The target, from the Dictyostelium discoideum Rho GTPase-activating protein gacX: STVEEVNIPLFLHNGFKYIIQHGLGIEGIFRIAGTKDKVKQLQMQLDKGENIDYDASKVDPVDLADLMKIYFRELPDCLLQSDQYDHFISLLTLDRLGQIQKLRELVSSLRPENREMLKQLIWFLGRIAVNSTTNKMSEENLGLVWGPNLLWKGGKAVSTTDMMELMAGAGKIKLIVTLLIEEQEHVF

The starting antibody Fv: VH: QVQLVQSGAEVKKPGASVKVSCKASGYTFTDYAMHWVRQAPGQGLEWMGYIDPSDSYTKYNEKFKGKATMTSDTSASTAYMELSSLRSDDTAVYYCARVYDLWEGYFDYWGQGTTVTVSS VL: DIVMTQSPSTLSASVGDRVTITCKASQSISSYVAWYQQKPGKAPKLLISDASSLESGVPSRFSGSGSGTEFTLTISSLQPDDFATYFCQQYNSYPWTFGQGTKLEIK

This is the structural model for those sequences.
């Protein structure tokens, strides 16, 4: 039981590999919507504890991308920890160097399991962004799409009553996630 | 308080082009994609595609590739759709619309529509 | 492309009637259907999402049901304000597609 040091769910570990192998060239990966009933089927498999063999099942990387976003959105608390929302937002008042330093401090203060998952996700998103000339997903585009899945103020993700608050902060959260991707070598 | 206000009706001859505008207010323009939907006279609705104003990314319904060109001006919070090489069967009402959110795919805010009439 | 077929194309009914409009998808789309009301000269108005979820501000006489390939919109007690054309829309997969519409005429 020490064969592999994987601190994130297996479906994510294998999913990152699969998308790196098959999805880096897909225009709009993570932005374009997958086929919703197929994503729901994958989610049901995951909820039952089933292992998904992405290669054998010929899973569409776009469907898997949606599954990943749903997983983070449905965590009991957001990955960046909702009680840290104001601290993350406040770093945007600093100059670039101050932003990087504050971000490093905030990331180091996350629970260890959240920090490790964030590190691997941001590394993976960096791999997508390196191929942005083909897939059209820059750091900023990934920040826009991933922001709502990683950080929100208070309580569980998106309800009708929380919509206005999430919309008001979305542009700021985009900048925070963009910075994480761009400066990961200095933050982790 | 979200509003989408479109440009006025257009009458064009075959072969011409037309550019329809959709000015957004009440939300951060660059945070949401702007979709375009057409409705020919007495017909149903057809999704044409969208533009993401944050980086000008577009996705078109294959039926409208080469016919429609979607652009935006973030400083004016305005999306545009240009139709080229107009034909009589391009006569329709063209709506801009915003999705509820990226995950759901249905339209909660619509512009008032722009009638484009193509006749000789 | 997923074809959404509505029936009937035109429906005549009296104030107070219960009316039902059906939308069939050419393949399974789970519950990813929305319903819209459109009055002459106006943009469509969202009534229902996720097959059965009533949009805020929409009268409770409207309801939706269905999953898979067959979906219904029901108006339990028709009012004069309900004269309009109704459309279903699938948002399961691109391209998103609409039914051809059902025109509801009040006798």
């Amino acid at each position: 039981s020490t064969v592999e040091e994987v601190n994130i769910p297996l479906f994510l570990h294998n999913g990152f590999k699969y998308i790196i192998q098959h999805g880096l060239g897909i225009e709009g990966i993570f932005r374009i919507a997958g086929t919703k009933d197929k994503v729901k089927q994958l989610q049901m498999q995951l909820d039952k504890g089933e292992n998904i063999d992405y290669d054998a099942s010929k899973v569409d990387p776009v469907d898997l991308a949606d599954l990943m976003k749903i997983y983070f959105r449905e965590l009991p608390d957001c990955l960046l920890q909702s009680d840290q929302y104001d601290h993350f937002i406040s770093l945007l008042t600093l100059d670039r160097l101050g932003q990087i330093q504050k971000l490093r401090e905030l990331v180091s203060s996350l629970r260890p399991e959240n920090r490790e998952m964030l590190k691997q996700l941001i590394w993976f998103l960096g791999r997508i962004a390196v191929n942005s000339t083909t897939n059209k997903m820059s750091e900023e585009n990934l920040g826009l799409v991933w922001g709502p899945n990683l950080l929100w103020k208070g309580g569980k993700a998106v309800s009708t009553t929380d919509m206005m608050e999430l919309m008001a902060g979305a542009g700021k959260i985009k900048l925070i996630v963009t910075l994480l991707i761009e400066e990961q070598e200095h933050v982790f | 308080q979200v509003q989408l206000v479109q440009s006025g009706a257009e009458v064009k001859k075959p072969g011409a082009s037309v550019k329809v505008s959709c000015k957004a207010s009440g939300y951060t323009f660059t945070d949401y994609a702007m979709h375009w939907v057409r409705q020919a006279p007495g017909q149903g609705l057809e999704w044409m595609g969208y533009i993401d104003p944050s980086d000008s990314y577009t996705k078109y319904n294959e039926k409208f590739k080469g016919k429609a060109t979607m652009t935006s001006d973030t400083s004016a919070s305005t999306a545009y759709m240009e139709l080229s090489s107009l034909r009589s069967d391009d006569t329709a009402v063209y709506y801009c619309a915003r999705v509820y959110d990226l995950w759901e795919g249905y339209f909660d805010y619509w512009g008032q529509g722009t009638t484009v009439t193509v006749s000789s | 492309d997923i074809v959404m077929t509505q029936s009937p194309s035109t429906l005549s009914a009296s104030v107070g009637d219960r009316v039902t409009i059906t939308c069939k998808a050419s393949q399974s789309i789970s519950s990813y259907v929305a319903w819209y009301q459109q009055k002459p000269g106006k943009a469509p108005k969202l009534l229902i999402s996720d097959a059965s979820s009533l949009e805020s501000g929409v009268p409770s006489r409207f309801s939706g049901s269905g999953s898979g390939t067959e979906f219904t919109l029901t108006i339990s007690s028709l009012q004069p304000d309900d004269f309009a054309t109704y459309f279903c829309q699938q948002y399961n997969s691109y391209p998103w597609t609409f039914g051809q519409g059902t025109k509801l005429e009040i006798k």

The site centers on a target loop running from Arg31 to Thr35 and the following helix, bearing Lys36, Asp37 and Lys40. Heavy Asp52 and Asp55 form salt bridges with target Arg31, while heavy Trp103 and light Asn92 use their backbones to hydrogen-bond with target Lys36.

Antibody residues are labelled heavy or light and numbered sequentially along each chain. All structures and binding effects here are computed rather than measured.

## Variant 1: heavy 102 and 104

With heavy Leu102Tyr and Glu104Ser, predicted affinity is higher, and this becomes the incumbent. The leucine has no steady contact, whereas the tyrosine hydrogen-bonds to the target Arg31 backbone, and heavy Trp103 gains packing against target Ile70. Heavy 104 only grazes target Lys36 either way. The new bond plausibly helps, but neither substitution is isolated.

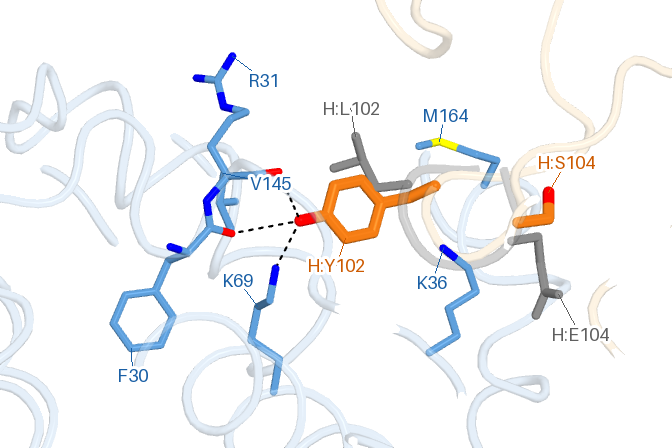
Heavy Leu102Tyr and Glu104Ser, old side chains gray and new orange, with target residues including Arg31 and Lys36 in blue. These views use one predicted model apiece and draw its polar contacts as dashes; the discussion ignores those that don't recur across predictions.

## Variant 2: heavy 103, light 92

Heavy Trp103Glu with light Asn92Arg is predicted to bind far more weakly. The pair removes an indole lying against target Asp66, Lys69, Ile70 and Arg73, and an asparagine bonded to target Lys36 and Asp37. Either loss could matter; the new complex cannot be placed reliably.

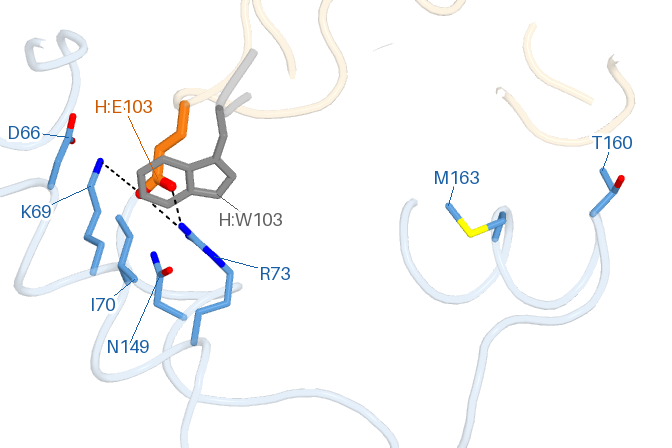
Heavy Trp103Glu with target Asp66, Lys69, Ile70 and Arg73.

## Variant 3: heavy 99, 101 and 102

Heavy Val99Asp, Asp101Gly and Tyr102Ser leave predicted affinity about the same, so the incumbent stays. The pose shifts: heavy 102 trades target Arg31 for Thr161, while heavy Trp103 leaves target Lys69, Ile70 and Arg73 and bonds to the Arg31 backbone. Gains and losses appear to cancel.

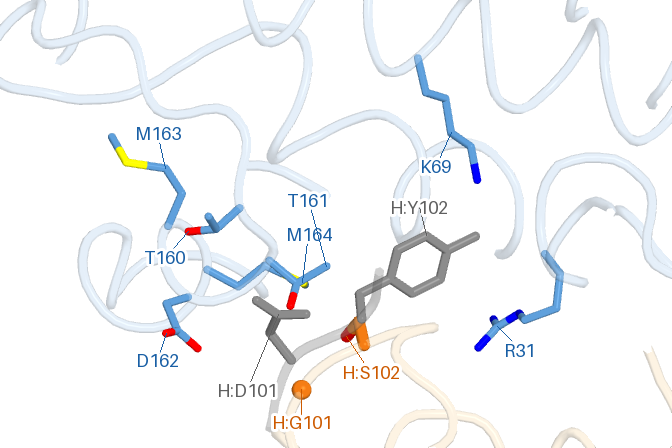
Heavy Tyr102Ser and Asp101Gly with target Arg31 and Thr161.

## Variant 4: heavy 57 and 101, light 92

Combining heavy Tyr57Asp and Asp101Thr with light Asn92Leu is computed to be strongly unfavorable. No dependable pose emerges. The ring against target Arg31 and Ile32 is gone, and leucine cannot reproduce asparagine's side-chain hydrogen bonding at target Asp37, so there are at least two possible causes.

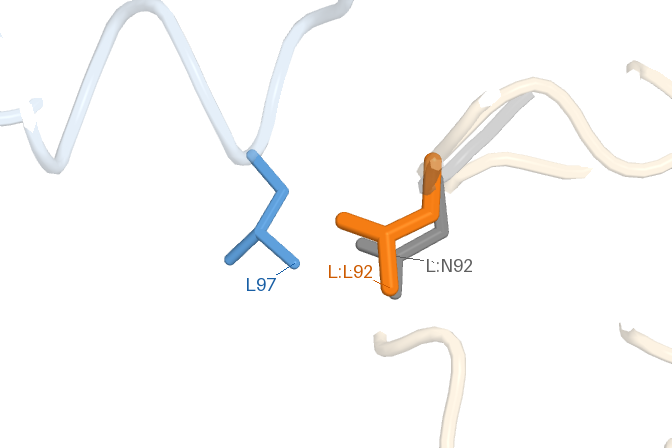
Light Asn92Leu with target Leu97, the old binder overlaid on the new pose.

## Variant 5: along CDR-H3

Heavy Val99Gly, Tyr102Ser, Ser104Asp and Gly105Ala give slightly higher predicted affinity and are carried forward. None holds a steady contact, and the bond from heavy 102 to target Arg31 disappears. However, heavy Lys59 and light Tyr94 now meet target Ile32, and heavy Tyr57 meets target Gly28, suggesting an indirect improvement in seating.

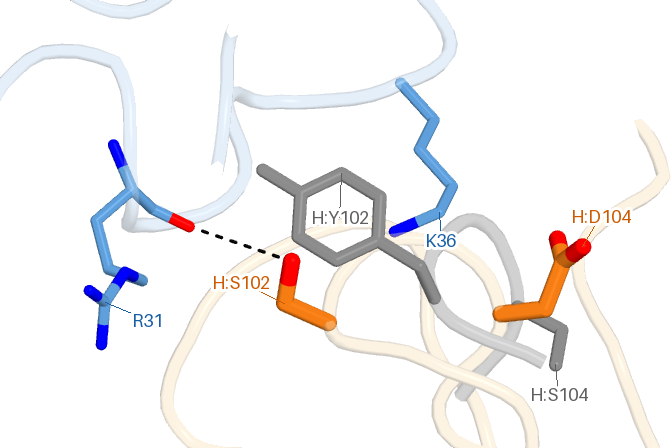
Heavy Tyr102Ser and Ser104Asp with target Arg31 and Lys36, the old binder overlaid on the new pose.

## Variant 6: CDR-H1 and CDR-H2

The variant carrying heavy Asp31Ser, Ala33Tyr, Tyr50Trp and Lys59Tyr is predicted to bind more tightly and takes over. Heavy Tyr59 keeps target Ile32 and adds Glu27; the other three only brush the surface. Heavy Tyr57 exchanges target Gly28 and Ile32 for Lys136 and Met137, bonding to the Lys136 backbone. Broader aromatic packing may outweigh the hydrogen bond lost between heavy Asp55 and target Asn141.

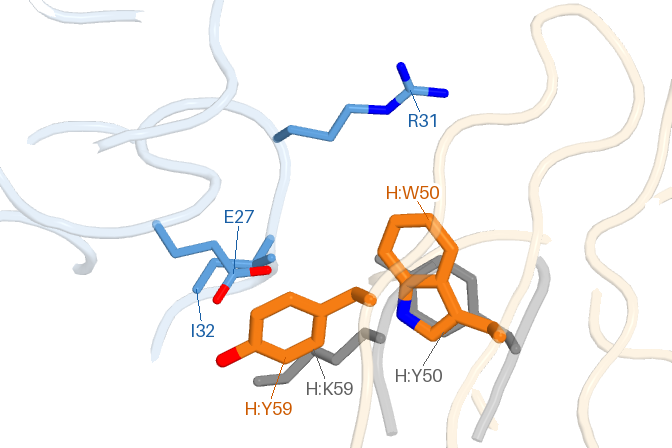
Heavy Lys59Tyr and Tyr50Trp with target Glu27, Arg31 and Ile32.

## Variant 7: heavy 101 and 102

Heavy Asp101Glu with Ser102Asp is computed to be roughly neutral and is not kept. In this incumbent the serine bonds to the target Arg31 backbone; the aspartate instead engages target Ala33 and Lys36. Meanwhile heavy Trp103 releases target Lys36 and heavy Tyr59 releases target Glu27, perhaps offsetting the gain.

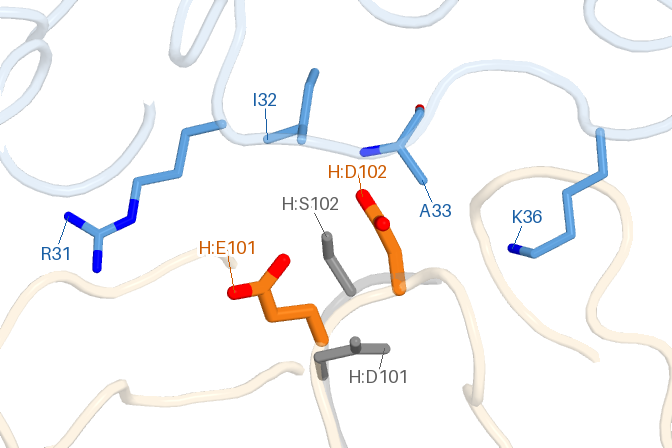
Heavy Ser102Asp and Asp101Glu with target Arg31, Ala33 and Lys36.

## Variant 8: heavy 102, light 31

Predicted affinity is higher with heavy Ser102Asp and light Ser31Asp, making a new incumbent. Heavy Asp102 gives up target Arg31 to nestle against Ile32 and Ala33, bonding to the Ala33 backbone and, through its own backbone, to Lys36. A short carboxylate suits an exposed backbone amide, and this time neighboring contacts survive. Light Asp31 has no steady partner but may contribute indirectly.

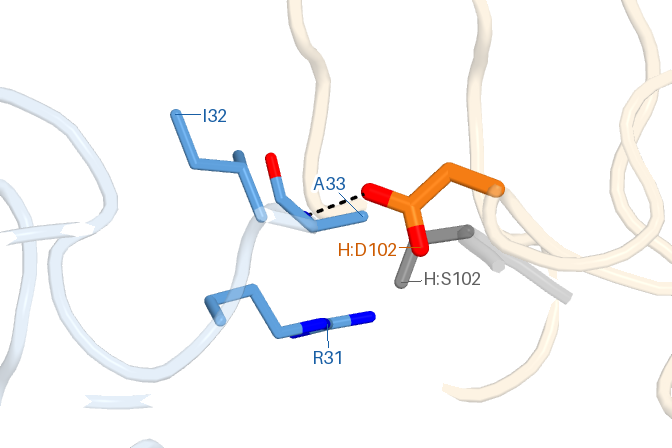
Heavy Ser102Asp with target Arg31, Ile32 and Ala33.

## Variant 9: heavy 105, light 31

Heavy Ala105Ser with the reversion light Asp31Ser lowers predicted affinity. The alanine only skims target Lys36, and neither serine makes steady contact. Yet heavy Asp102 loses its packing against target Ile32 and Ala33, and heavy Tyr59 leaves target Glu27. One or both replaced residues may support the bound arrangement.

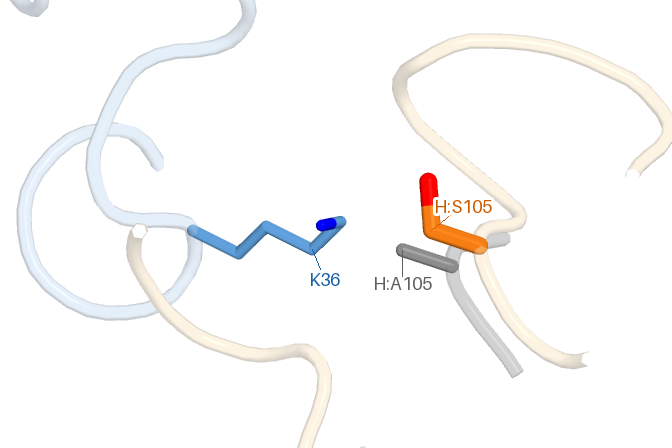
Heavy Ala105Ser with target Lys36.

## Variant 10: light 91 and 94

Light Tyr91Ile and Tyr94Ile make little difference to predicted affinity, and the tyrosines stay. Light 91 bonds to target Lys36 through its backbone, which isoleucine preserves. Light 94 loosens from target Ile32 and Ala33, as does heavy Asp102, but light Ser93 gains a possibly compensating bond to target Thr35.

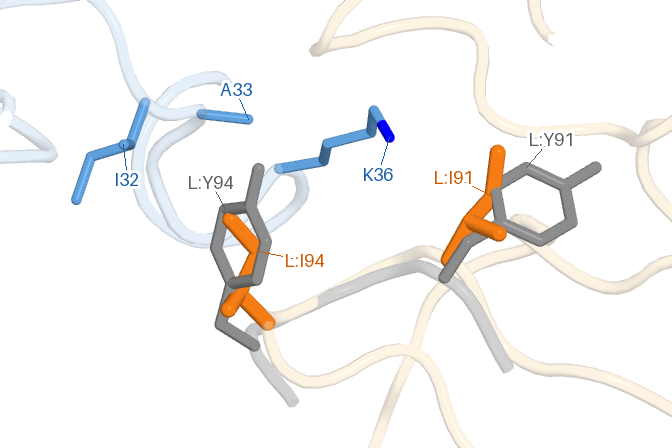
Light Tyr94Ile and Tyr91Ile with target Ile32, Ala33 and Lys36.

## Variant 11: light 50

Light Asp50Glu alone is computed to be unfavorable. Neither acid touches the target steadily. Heavy Tyr59 loses target Glu27 and heavy Trp103 loses target Ala33, but the contacts do not explain how one extra methylene does this.

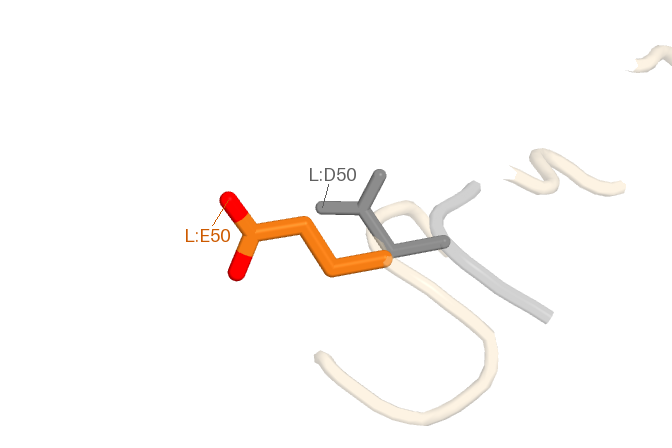
Light Asp50Glu, with no target residue near enough to draw.

## Variant 12: light 30

With light Ser30Asp, predicted affinity is essentially unchanged, and the incumbent stands. A glancing contact becomes a salt bridge with target Lys40, but heavy Tyr57 and Trp103 shed some packing. Exposed ion pairs also often barely repay their desolvation.

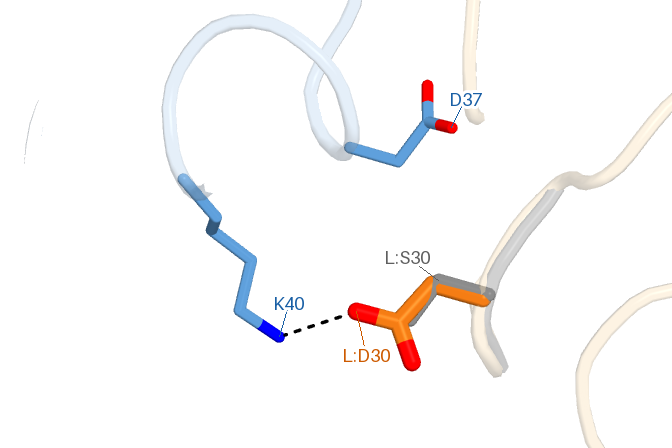
Light Ser30Asp with target Asp37 and Lys40.

## Variant 13: heavy 103, light 27 and 53

Heavy Trp103Tyr with light Gln27Glu and Ser53Lys is predicted to bind slightly more tightly and is adopted. The tyrosine retains target Ala33 and Lys36, gives up Val39, and hydrogen-bonds to Asp66, a natural partner for a phenolic hydroxyl. The light substitutions make no steady contact, though they may share the credit.

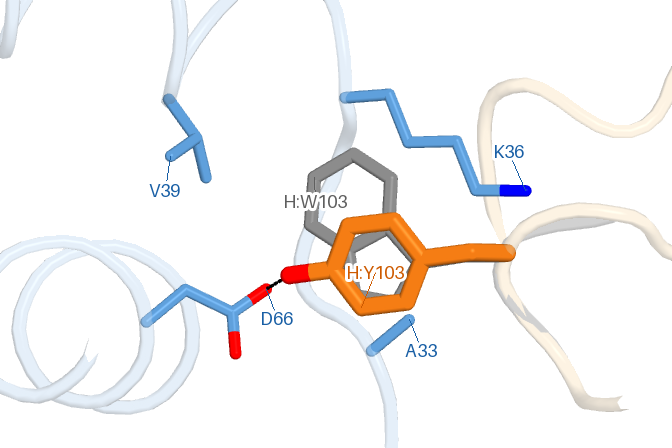
Heavy Trp103Tyr with target Ala33, Lys36, Val39 and Asp66.

## Variant 14: heavy 52 and 59, light 32

Predicted affinity is far lower with heavy Asp52Glu and Tyr59Trp plus light Tyr32Arg. Without a trustworthy pose, only the old contacts offer clues. Arginine brings positive charge where a ring lay against target Lys36 and Lys40, while the larger heavy residues could disturb the salt bridge to target Arg31 and packing at Glu27 and Ile32.

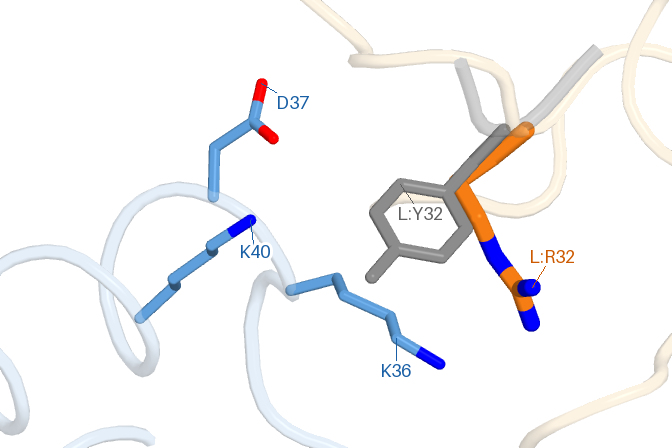
Light Tyr32Arg with target Lys36, Asp37 and Lys40.

## Variant 15: heavy 33 and 103, light 93 and 94

Together, heavy Tyr33Trp and Tyr103Asn with light Ser93Leu and Tyr94Trp are computed to be highly unfavorable. Heavy 103 loses every steady contact, light 93 loses its hydrogen bond to target Thr35, and heavy Tyr57 leaves target Lys136 and Met137. Both tryptophans keep their predecessors' contacts, making the other substitutions likelier, though unproven, causes.

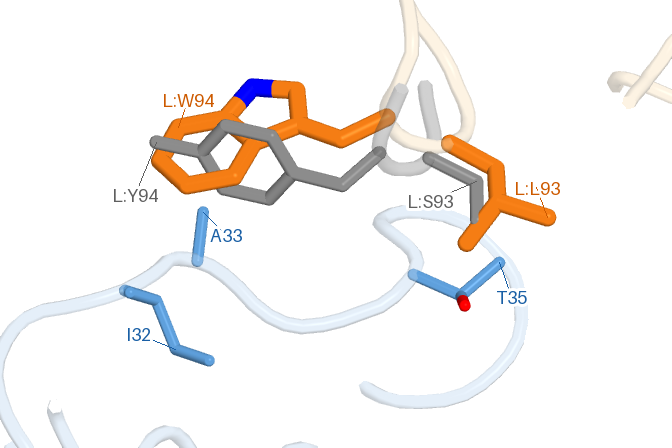
Light Tyr94Trp and Ser93Leu with target Ile32, Ala33 and Thr35.

## Variant 16: heavy 103, light 53 and 55

The reversions heavy Tyr103Trp and light Lys53Ser, joined by light Glu55Gln, leave predicted affinity about level and are not retained. Tryptophan holds target Lys36 but lacks the Asp66 bond, while heavy Asp55 and Tyr100 gain packing elsewhere. Either ring seems serviceable.

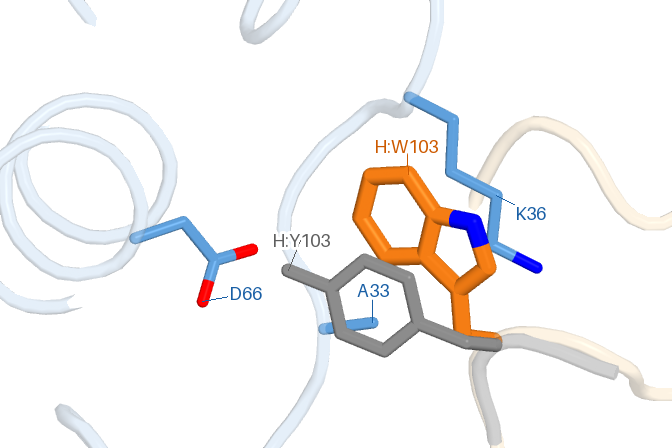
Heavy Tyr103Trp with target Ala33, Lys36 and Asp66.

## Variant 17: CDR-L1 and CDR-L2

Light Ser28Asn, Ser30Asp, Val33Leu and Glu55Gln are computed to be slightly favorable and are kept. Where the serines hardly reached, light Asn28 hydrogen-bonds to target Asp37 and light Asp30 pairs with target Lys40. That aspartate also sits near the like charge of target Asp37 and made no difference alone, so the gain probably involves its companions. Light 33 and 55 make no steady contact.

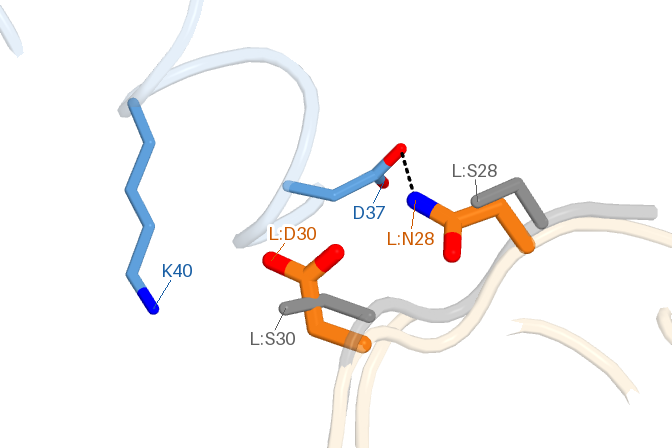
Light Ser30Asp and Ser28Asn with target Asp37 and Lys40.

## The resulting design

Variant 17 is the best overall, with predicted affinity far higher than at the start: VH: QVQLVQSGAEVKKPGASVKVSCKASGYTFTSYYMHWVRQAPGQGLEWMGWIDPSDSYTYYNEKFKGKATMTSDTSASTAYMELSSLRSDDTAVYYCARGYDDYDAYFDYWGQGTTVTVSS VL: DIVMTQSPSTLSASVGDRVTITCKASENIDDYLAWYQQKPGKAPKLLISDASKLQSGVPSRFSGSGSGTEFTLTISSLQPDDFATYFCQQYNSYPWTFGQGTKLEIK

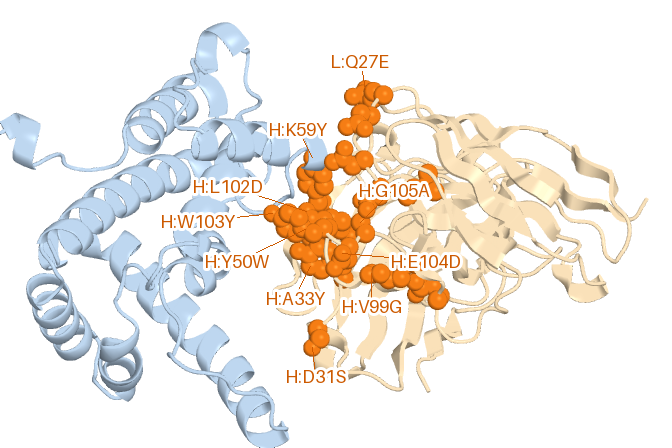
The final complex, target pale blue and binder pale orange, with side chains that differ from the start as orange spheres.

## What this target wants

The predictions favor acids at heavy 52 and 55 facing target Arg31, flanked by tyrosines at heavy 57 and 59. They favor aspartate at heavy 102 against the target Ala33 backbone, at least alongside light Asp31, and an aromatic ring at heavy 103 against target Lys36. The best design also keeps light Tyr32 against target Lys36 and Lys40, with small hydrogen-bonding residues at light 28, 92 and 93 serving target Asp37 and Thr35. Light 91 and 94 tolerate isoleucine.

The predictions disfavor combinations that remove the ring at heavy 103, replace light Asn92, or put arginine at light 32, although none of these changes is tested alone. Even residues without steady contacts deserve care, since merely lengthening light Asp50 lowers predicted affinity.